The starting design is an 84-residue minibinder that lays its first strand alongside a strand of its target, a peptidase S9 prolyl oligopeptidase catalytic domain-containing protein from an Acidobacteriota bacterium. Every structure and every effect on binding here comes from a computer model, not from measurement.

Target sequence: MVDIAVAALRETYQIDDARIYATGFSNGGMFTYLLWAERPDLFAAFAPIAARLRPGVEPAVPKPLFHAAGEGDRVVDYRAQLAAIETAIEVNGVGDQSRSCGQGCTLYGSQSGAPVMAWVYPAAHVWPTSTSERIADFLRGHAK

Starting binder: MSDALFKDGGFRFSIHLVDSEGELLQAVFDLLIDISEDDIEIELTSYVIPADEEPTEPGDNKPLSDETKAEIVEKAKELIRRYQ

Co-folded model of the target and the binder:
């Protein structure tokens, strides 16, 4: 599926192969984590939103990861999202260094080639205003 | 709770990419999935917008060809069968 989607985009755009990224919300966020586990070769970085790791989805290659989670999310349980963020930190090896990147935002491994940025917001299962901007700002900093 | 990654209803994923002018874009893929006992039907809508814009309704985007849509839909059905 994603290979066909990228091939179709190349018919219209000259794409920088070092700067292809996967993002998604809810089920699309779960798919984003699946793409990290199965296609680390294609994507430079990942931005799952309001998502968890499903059983059997095991990312193993360090990659820059942005995760946004609502503190009150009961559709995709907030604690399951925190567990996904912890897994990303473990896979990337960035657990012992962090700093603030703004309100509710924590950046792990700011000097790493595979940082984890976690944005936690006071809302439920929603896509907050400015989420696209935050994703874009994170992704721009990374290439394969 | 369902263990299925893909369910009846809406499913959106995005591929972000950088074009020849250095602009970060998001290619949005919206799938409307209808799963019955013997069939899977998918309606695909896709569009490309600047990455920092919020996805809303498709508008002034370049549509995929019918052939490309059919290929994406068929692969999406394969994923649904694998991850049900």
């Amino acid at each position: 599926m994603v290979d066909i989607a990228v091939a179709a985009l190349r018919e219209t755009y000259q794409i920088d192969d070092a700067r292809i990224y996967a993002t998604g919300f809810s089920n699309g966020g779960m798919f984003t984590y699946l793409l990290w586990a199965e296609r680390p070769d294609l994507f430079a970085a990942f931005a799952p939103i309001a998502a968890r790791l499903r059983p059997g989805v095991e990312p193993a290659v360090p990659k820059p990861l942005f995760h946004a989670a609502g503190e009150g999310d009961r559709v995709v349980d907030y604690r399951a999202q925190l567990a996904a963020i912890e897994t990303a930190i473990e896979v990337n090896g960035v657990g012992d260094q962090s700093r603030s990147c703004g309100q509710g935002c924590t950046l792990y491994g700011s000097q790493s080639g595979a940082p984890v940025m976690a944005w936690v917001y006071p809302a439920a299962h929603v896509w907050p205003t400015s989420t696209s901007e935050r994703i874009a700002d994170f992704l721009r900093g990374h290439a394969k | 709770m369902s263990d299925a990654l893909f369910k009846d209803g809406g499913f959106r994923f995005s591929i972000h990419l950088v074009d020849s002018e250095g602009e970060l874009l998001q290619a949005v893929f919206d799938l409307l999935i209808d799963i019955s006992e013997d069939d899977i039907e998918i309606e695909l809508t896709s569009y490309v917008i600047p990455a920092d814009e919020e996805p809303t309704e498709p508008g002034d985007n370049k549509p995929l060809s019918d052939e490309t849509k059919a290929e994406i839909v068929e692969k999406a059905k394969e994923l649904i069968r694998r991850y049900q």

The binder's first strand makes backbone hydrogen bonds to target Q14, D16, Y21 and T23. Its sheet and helix cover a largely nonpolar surface that includes target M1, I4, A5, L9, Y13 and F31, while an acidic binder loop reaches target S132 and E133.

## Position 68

What does T68V do in the binder's helix?

Predicted binding is essentially unchanged. Threonine grazes target I4 and A8, whereas valine, with a methyl in place of the hydroxyl, rests against A8. This small nonpolar contact brings no clear benefit, and T68 stays.

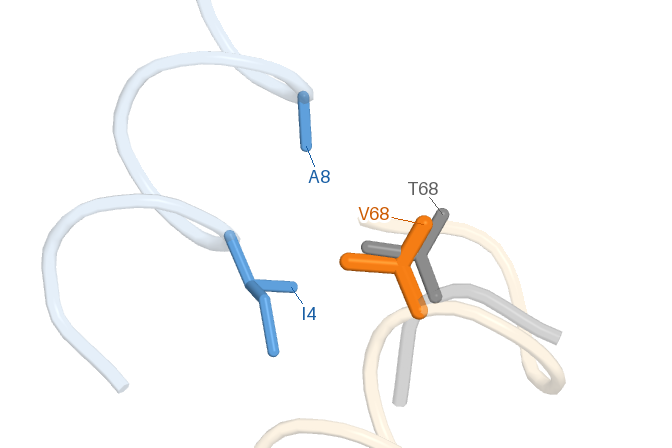
T68V is shown with the old side chain in gray, the new one in orange, and target I4 and A8 in blue. Each close-up shows one of several predicted models, with close polar atoms joined by dashes; only those that persist from model to model count as bonds in the text.

## Position 48

How does the third strand take to V48Y?

The variant is a poorer predicted binder. Valine sits against target Y13, and tyrosine reaches target L9 as well. The larger ring may crowd a spot that suits a compact side chain, so the working design keeps V48.

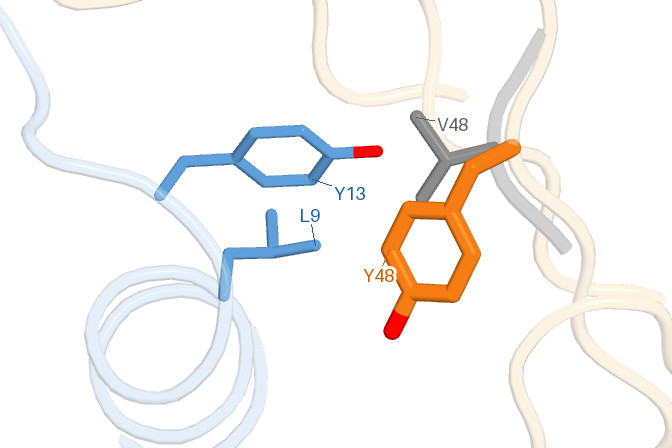
V48Y appears beside target L9 and Y13.

## Positions 8 and 17

What comes of pairing D8S, in a loop, with L17I, in the first strand?

Predicted binding is improved, and both mutations enter the working design. Neither aspartate nor serine holds a contact with the target. Isoleucine keeps leucine's contacts with target Y13 and I15 but gives up target L9. Its branching near the backbone may favor the strand shape, though neither mutation can be credited alone.

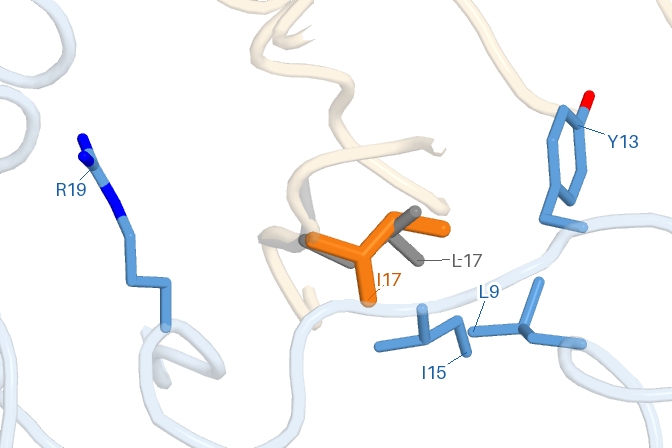
L17I is drawn among target L9, Y13, I15 and R19.

## Position 53

Does reversing a loop charge with E53R matter?

Predicted affinity stays about level. Both residues hydrogen-bond to target S132 through the backbone, which may explain the indifference to charge. Elsewhere, binder L24 gains contact with target R140 and binder P55 with target W127, to no evident advantage. E53 is retained.

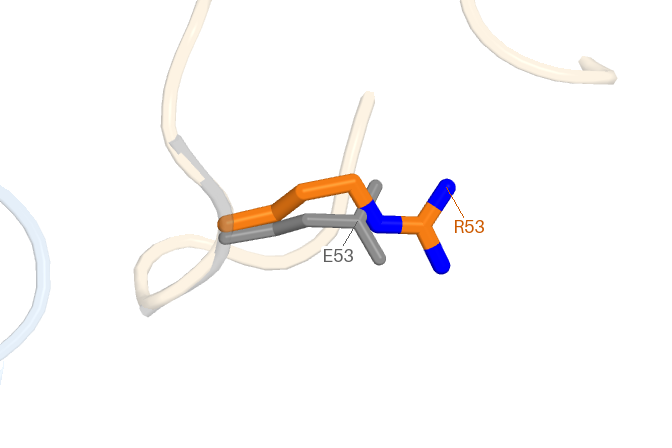
E53R is shown with no target residue near enough to draw.

## Positions 29 and 71

What happens with F29W in the second strand and E71Q in the helix?

The pair is computed to be unfavorable and is dropped. Tryptophan keeps phenylalanine's contact with target A5 and adds target L9, while glutamine lies against target I4 just as glutamate does. These contacts do not explain the loss.

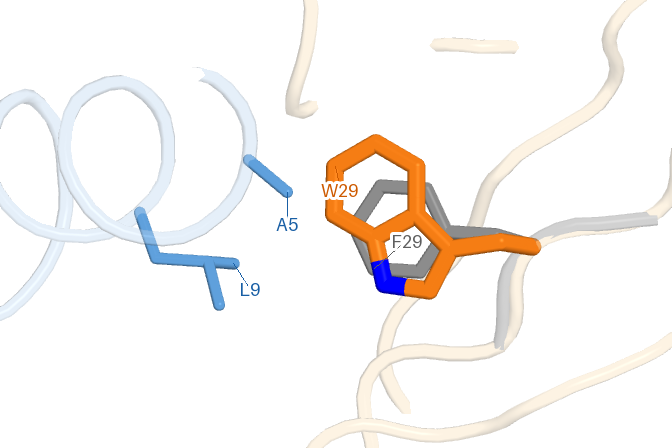
F29W is seen with target A5 and L9.

## Position 62

How does the loop mutation K62D fare?

It brings a predicted gain and is carried forward. In the working design, lysine only brushes target Y13, and aspartate has no lasting target contact. The neighboring binder P63, however, now settles against target L9. The shorter, oppositely charged side chain may act indirectly, by changing how the loop lies.

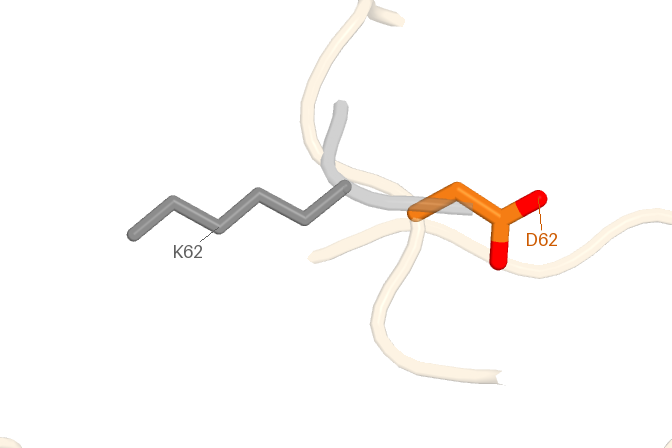
K62D is shown with the old binder laid onto the new pose and no target residue close enough to draw.

## Positions 19 and 54

What is the effect of D19G, at the end of the first strand, together with the loop mutation E54R?

Predicted affinity falls, and neither is kept. Glycine gives up aspartate's contact with target Y13. Arginine loses both glutamate's contact with target S132 and its hydrogen bond to the backbone of target E133. Binder I15, V18 and I49 pick up contacts, while binder A27 leaves target L9. Either mutated site could be responsible, and glycine may also loosen the strand.

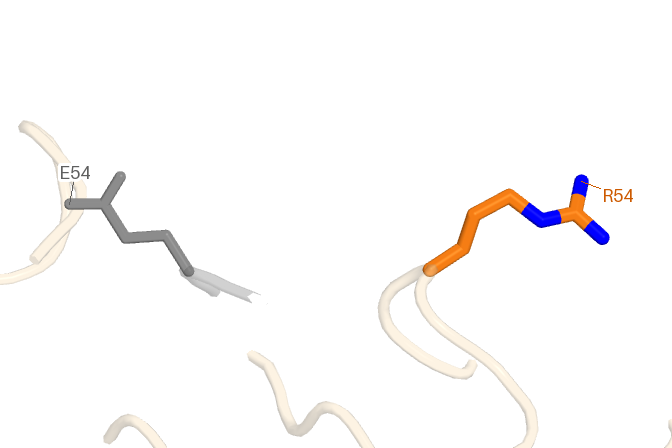
E54R appears with the old binder overlaid on the new pose and no target residue in drawing range.

## Positions 13 and 54

And if F13M, in the first strand, is combined with E54Y in the loop?

This variant is a better predicted binder and becomes the working design. Methionine keeps phenylalanine's contacts with target M1 and V2 and trades target A5 for I20 and F43, perhaps because a flexible chain fits between these nonpolar groups more easily than a ring.

Where glutamate meets target S132 and the E133 backbone, tyrosine lies along target E133, A136 and R140 and hydrogen-bonds to D137. The backbones of binder D52 and E53 also bond to target R140, and binder I33 reaches target N27. The share due to each mutation is unknown.

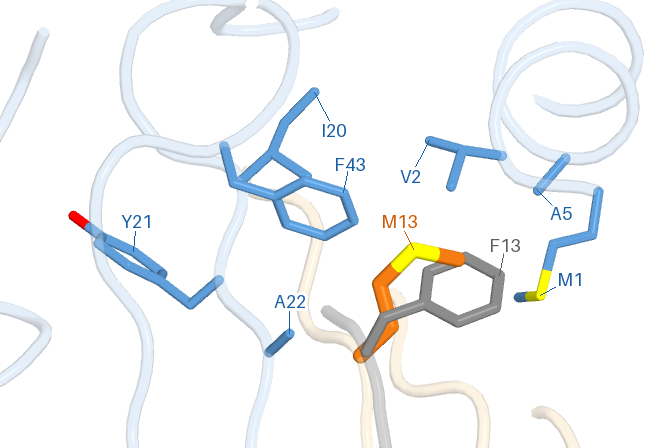
F13M is surrounded by target M1, V2, A5, I20, Y21, A22 and F43.

## Positions 16 and 54

Where do H16I, in the first strand, and Y54P, in the loop, lead?

Predicted binding is reduced, and the binder takes a different pose. Histidine pairs its backbone with target D16 and R19 and leans on R19 and Y21. Isoleucine instead pairs with target Y21 and touches Y21 and T23. Proline loses tyrosine's hydrogen bond and packing along the target helix, merely skimming target S132. With the pose changed, the cause is hard to place, and both mutations are discarded.

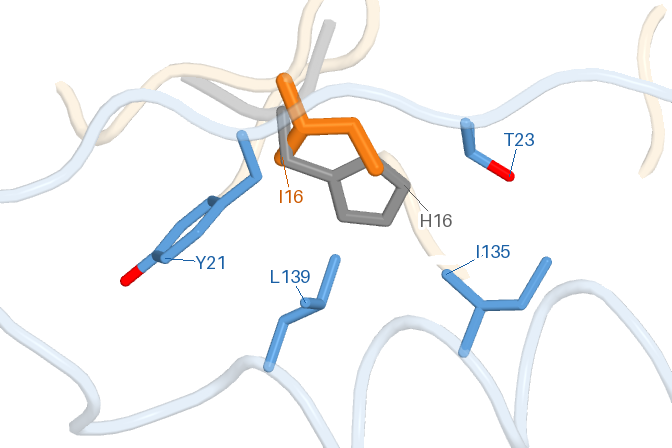
H16I is shown near target Y21, T23, I135 and L139, with the old binder laid onto the new pose.

## Positions 15 and 31

What do I15L and L31F do in the first and second strands?

They produce a large predicted loss and are not kept. Isoleucine touches target L9 and I20, but the leucine replacing it holds only I20. At binder position 31, light contact with target M1 and F31 becomes firmer contact with M1 alone.

Binder I49 and A76 gain contacts, but the first strand loses the backbone bond from binder G9 to target G28, along with the packing of binder M13 on target I20 and of binder I17 on target I15. One or both new shapes seem to disturb how the whole strand sits.

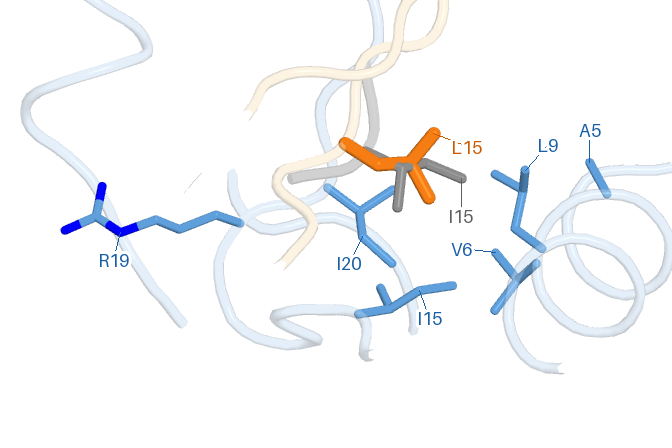
I15L is drawn with target A5, V6, L9, I15, R19 and I20.

## Position 80

How does the helix respond to I80T?

Predicted affinity falls, so I80 stays. Isoleucine rests on the ring of target F31, while threonine makes no consistent target contact. The smaller, more polar side chain probably leaves this nonpolar patch less well covered.

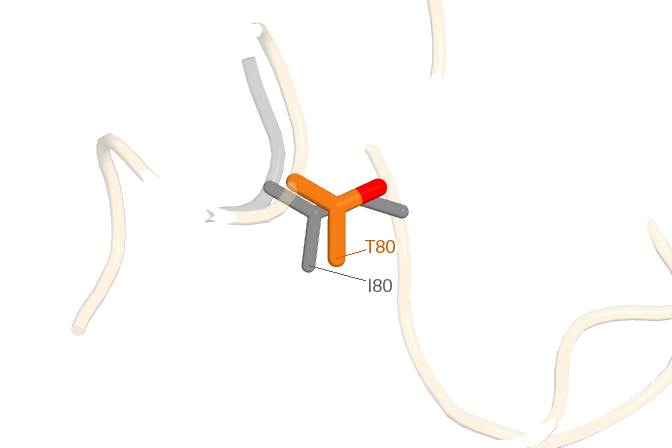
I80T is shown with the old binder placed on the new pose and no target residue near enough to include.

## Position 18

Does V18N make a difference in the first strand?

It leaves predicted binding about the same, and V18 remains. Valine and asparagine both form a backbone-to-backbone hydrogen bond with target Q14, a link that does not directly involve the side chain.

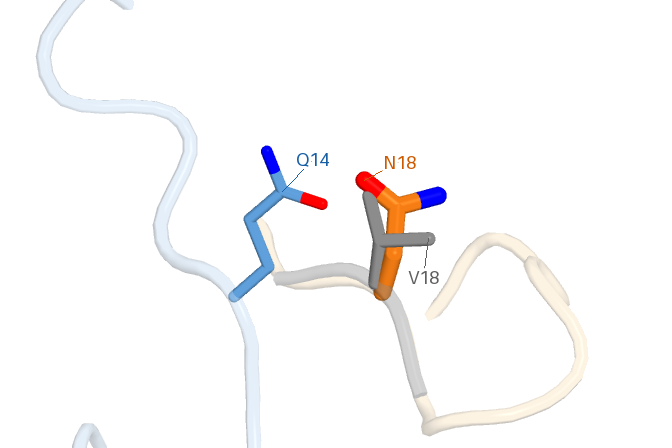
V18N appears next to target Q14.

## Position 10

What follows when G10Y adds a ring near the start of the first strand?

The mutation is computed to be roughly neutral and is not adopted. The backbone bond to target F25 persists and tyrosine meets target W127, but binder G9 loses its backbone bond to target G28. The two changes may offset each other.

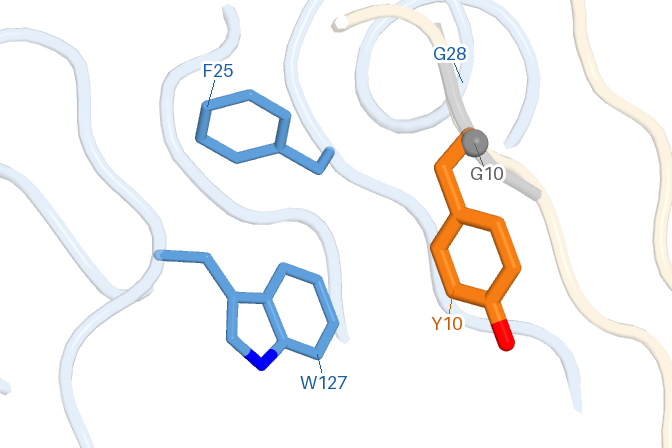
G10Y is seen with target F25, G28 and W127.

## Positions 13 and 82

What about M13R in the first strand with R82K in the helix?

Predicted binding is sharply reduced and the pose changes, so the working design stands. Methionine's contacts with target M1, V2, I20 and F43 give way to an arginine contact with target F31. Lysine, though still positive, does not keep the salt bridge from binder R82 to target E38. A charge is probably unwelcome in the nonpolar pocket, but the lost bridge may also contribute.

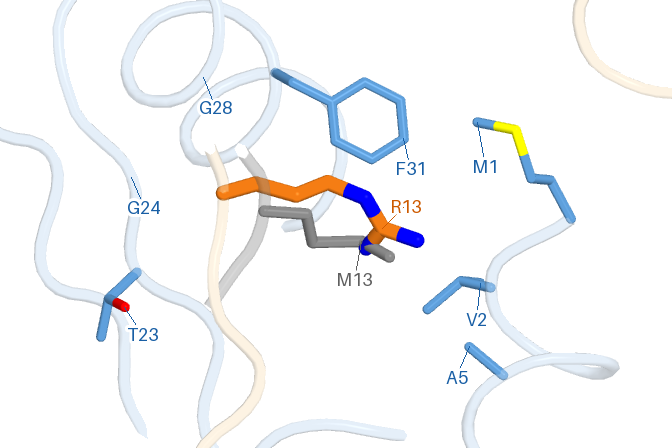
M13R is shown with target M1, V2, A5, T23, G24, G28 and F31, the old binder laid onto the new pose.

## Positions 55 and 71

How do P55A in the loop and E71D in the helix compare with the working design?

There is no clear predicted gain or loss, and neither is taken up. Alanine gives up only proline's faint touch on target R140, and aspartate, although shorter than glutamate, still reaches target I4.

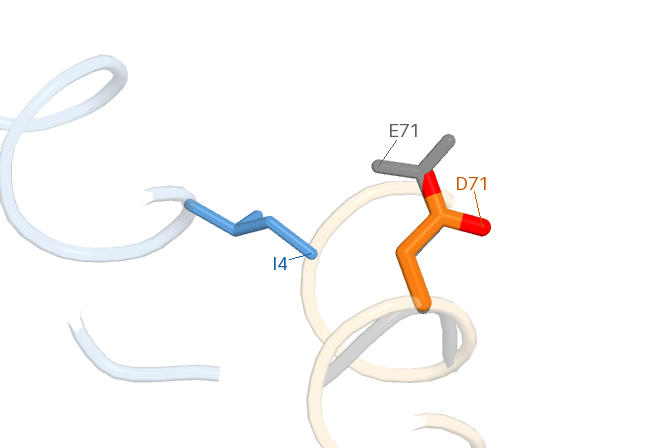
E71D is drawn beside target I4.

## Positions 54 and 71

What if the helix mutation E71D comes with Y54R in the loop?

Predicted binding is about unchanged, and Y54 and E71 stay. Aspartate again preserves the contact with target I4. Arginine lies against target E133 and A136 but lacks tyrosine's contact with target R140 and its hydrogen bond to target D137, which suggests that those interactions are dispensable here.

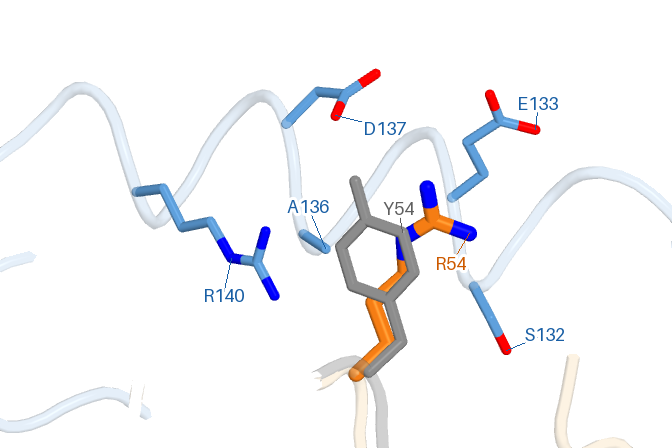
Y54R appears with target S132, E133, A136, D137 and R140.

## The resulting design

The best design carries D8S, F13M, L17I, E54Y and K62D. It is a far better predicted binder than the start, and its interface is modelled with confidence.

Final binder: MSDALFKSGGFRMSIHIVDSEGELLQAVFDLLIDISEDDIEIELTSYVIPADEYPTEPGDNDPLSDETKAEIVEKAKELIRRYQ

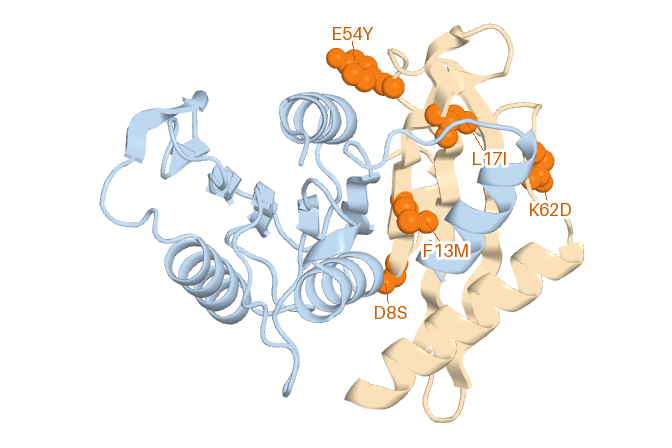
The final complex shows the target in pale blue and the binder in pale orange, with side chains that differ from the start as orange spheres.

## What the target wants

The predictions favor a binder strand whose backbone pairs with the target from Q14 to G28. This pairing is shifted by two residues from the start, so that binder S14, rather than H16, bonds to target Y21. Along the strand, they favor flexible, nonpolar M13 against target M1, V2, I20 and F43, and branched I15 and I17 toward target L9, I20, Y13 and I15. Each of these preferences rests on paired mutations.

Around the strand, the models favor compact binder V48 on target Y13, nonpolar I80 on target F31, and aspartate over lysine at binder position 62. The best design also keeps binder R82 bridged to target E38 and a large side chain at position 54 against target E133 and A136, where arginine appears to serve about as well as tyrosine. Binder positions 10, 18, 53, 55, 68 and 71 tolerate the mutations tried.

The predictions argue against a large ring at binder position 48 and a small polar residue at 80. With less certainty about the individual cause, they also disfavor a charge at 13, extra bulk at 29 or 31, and mutations that unseat the first strand or pull position 54 away from the target.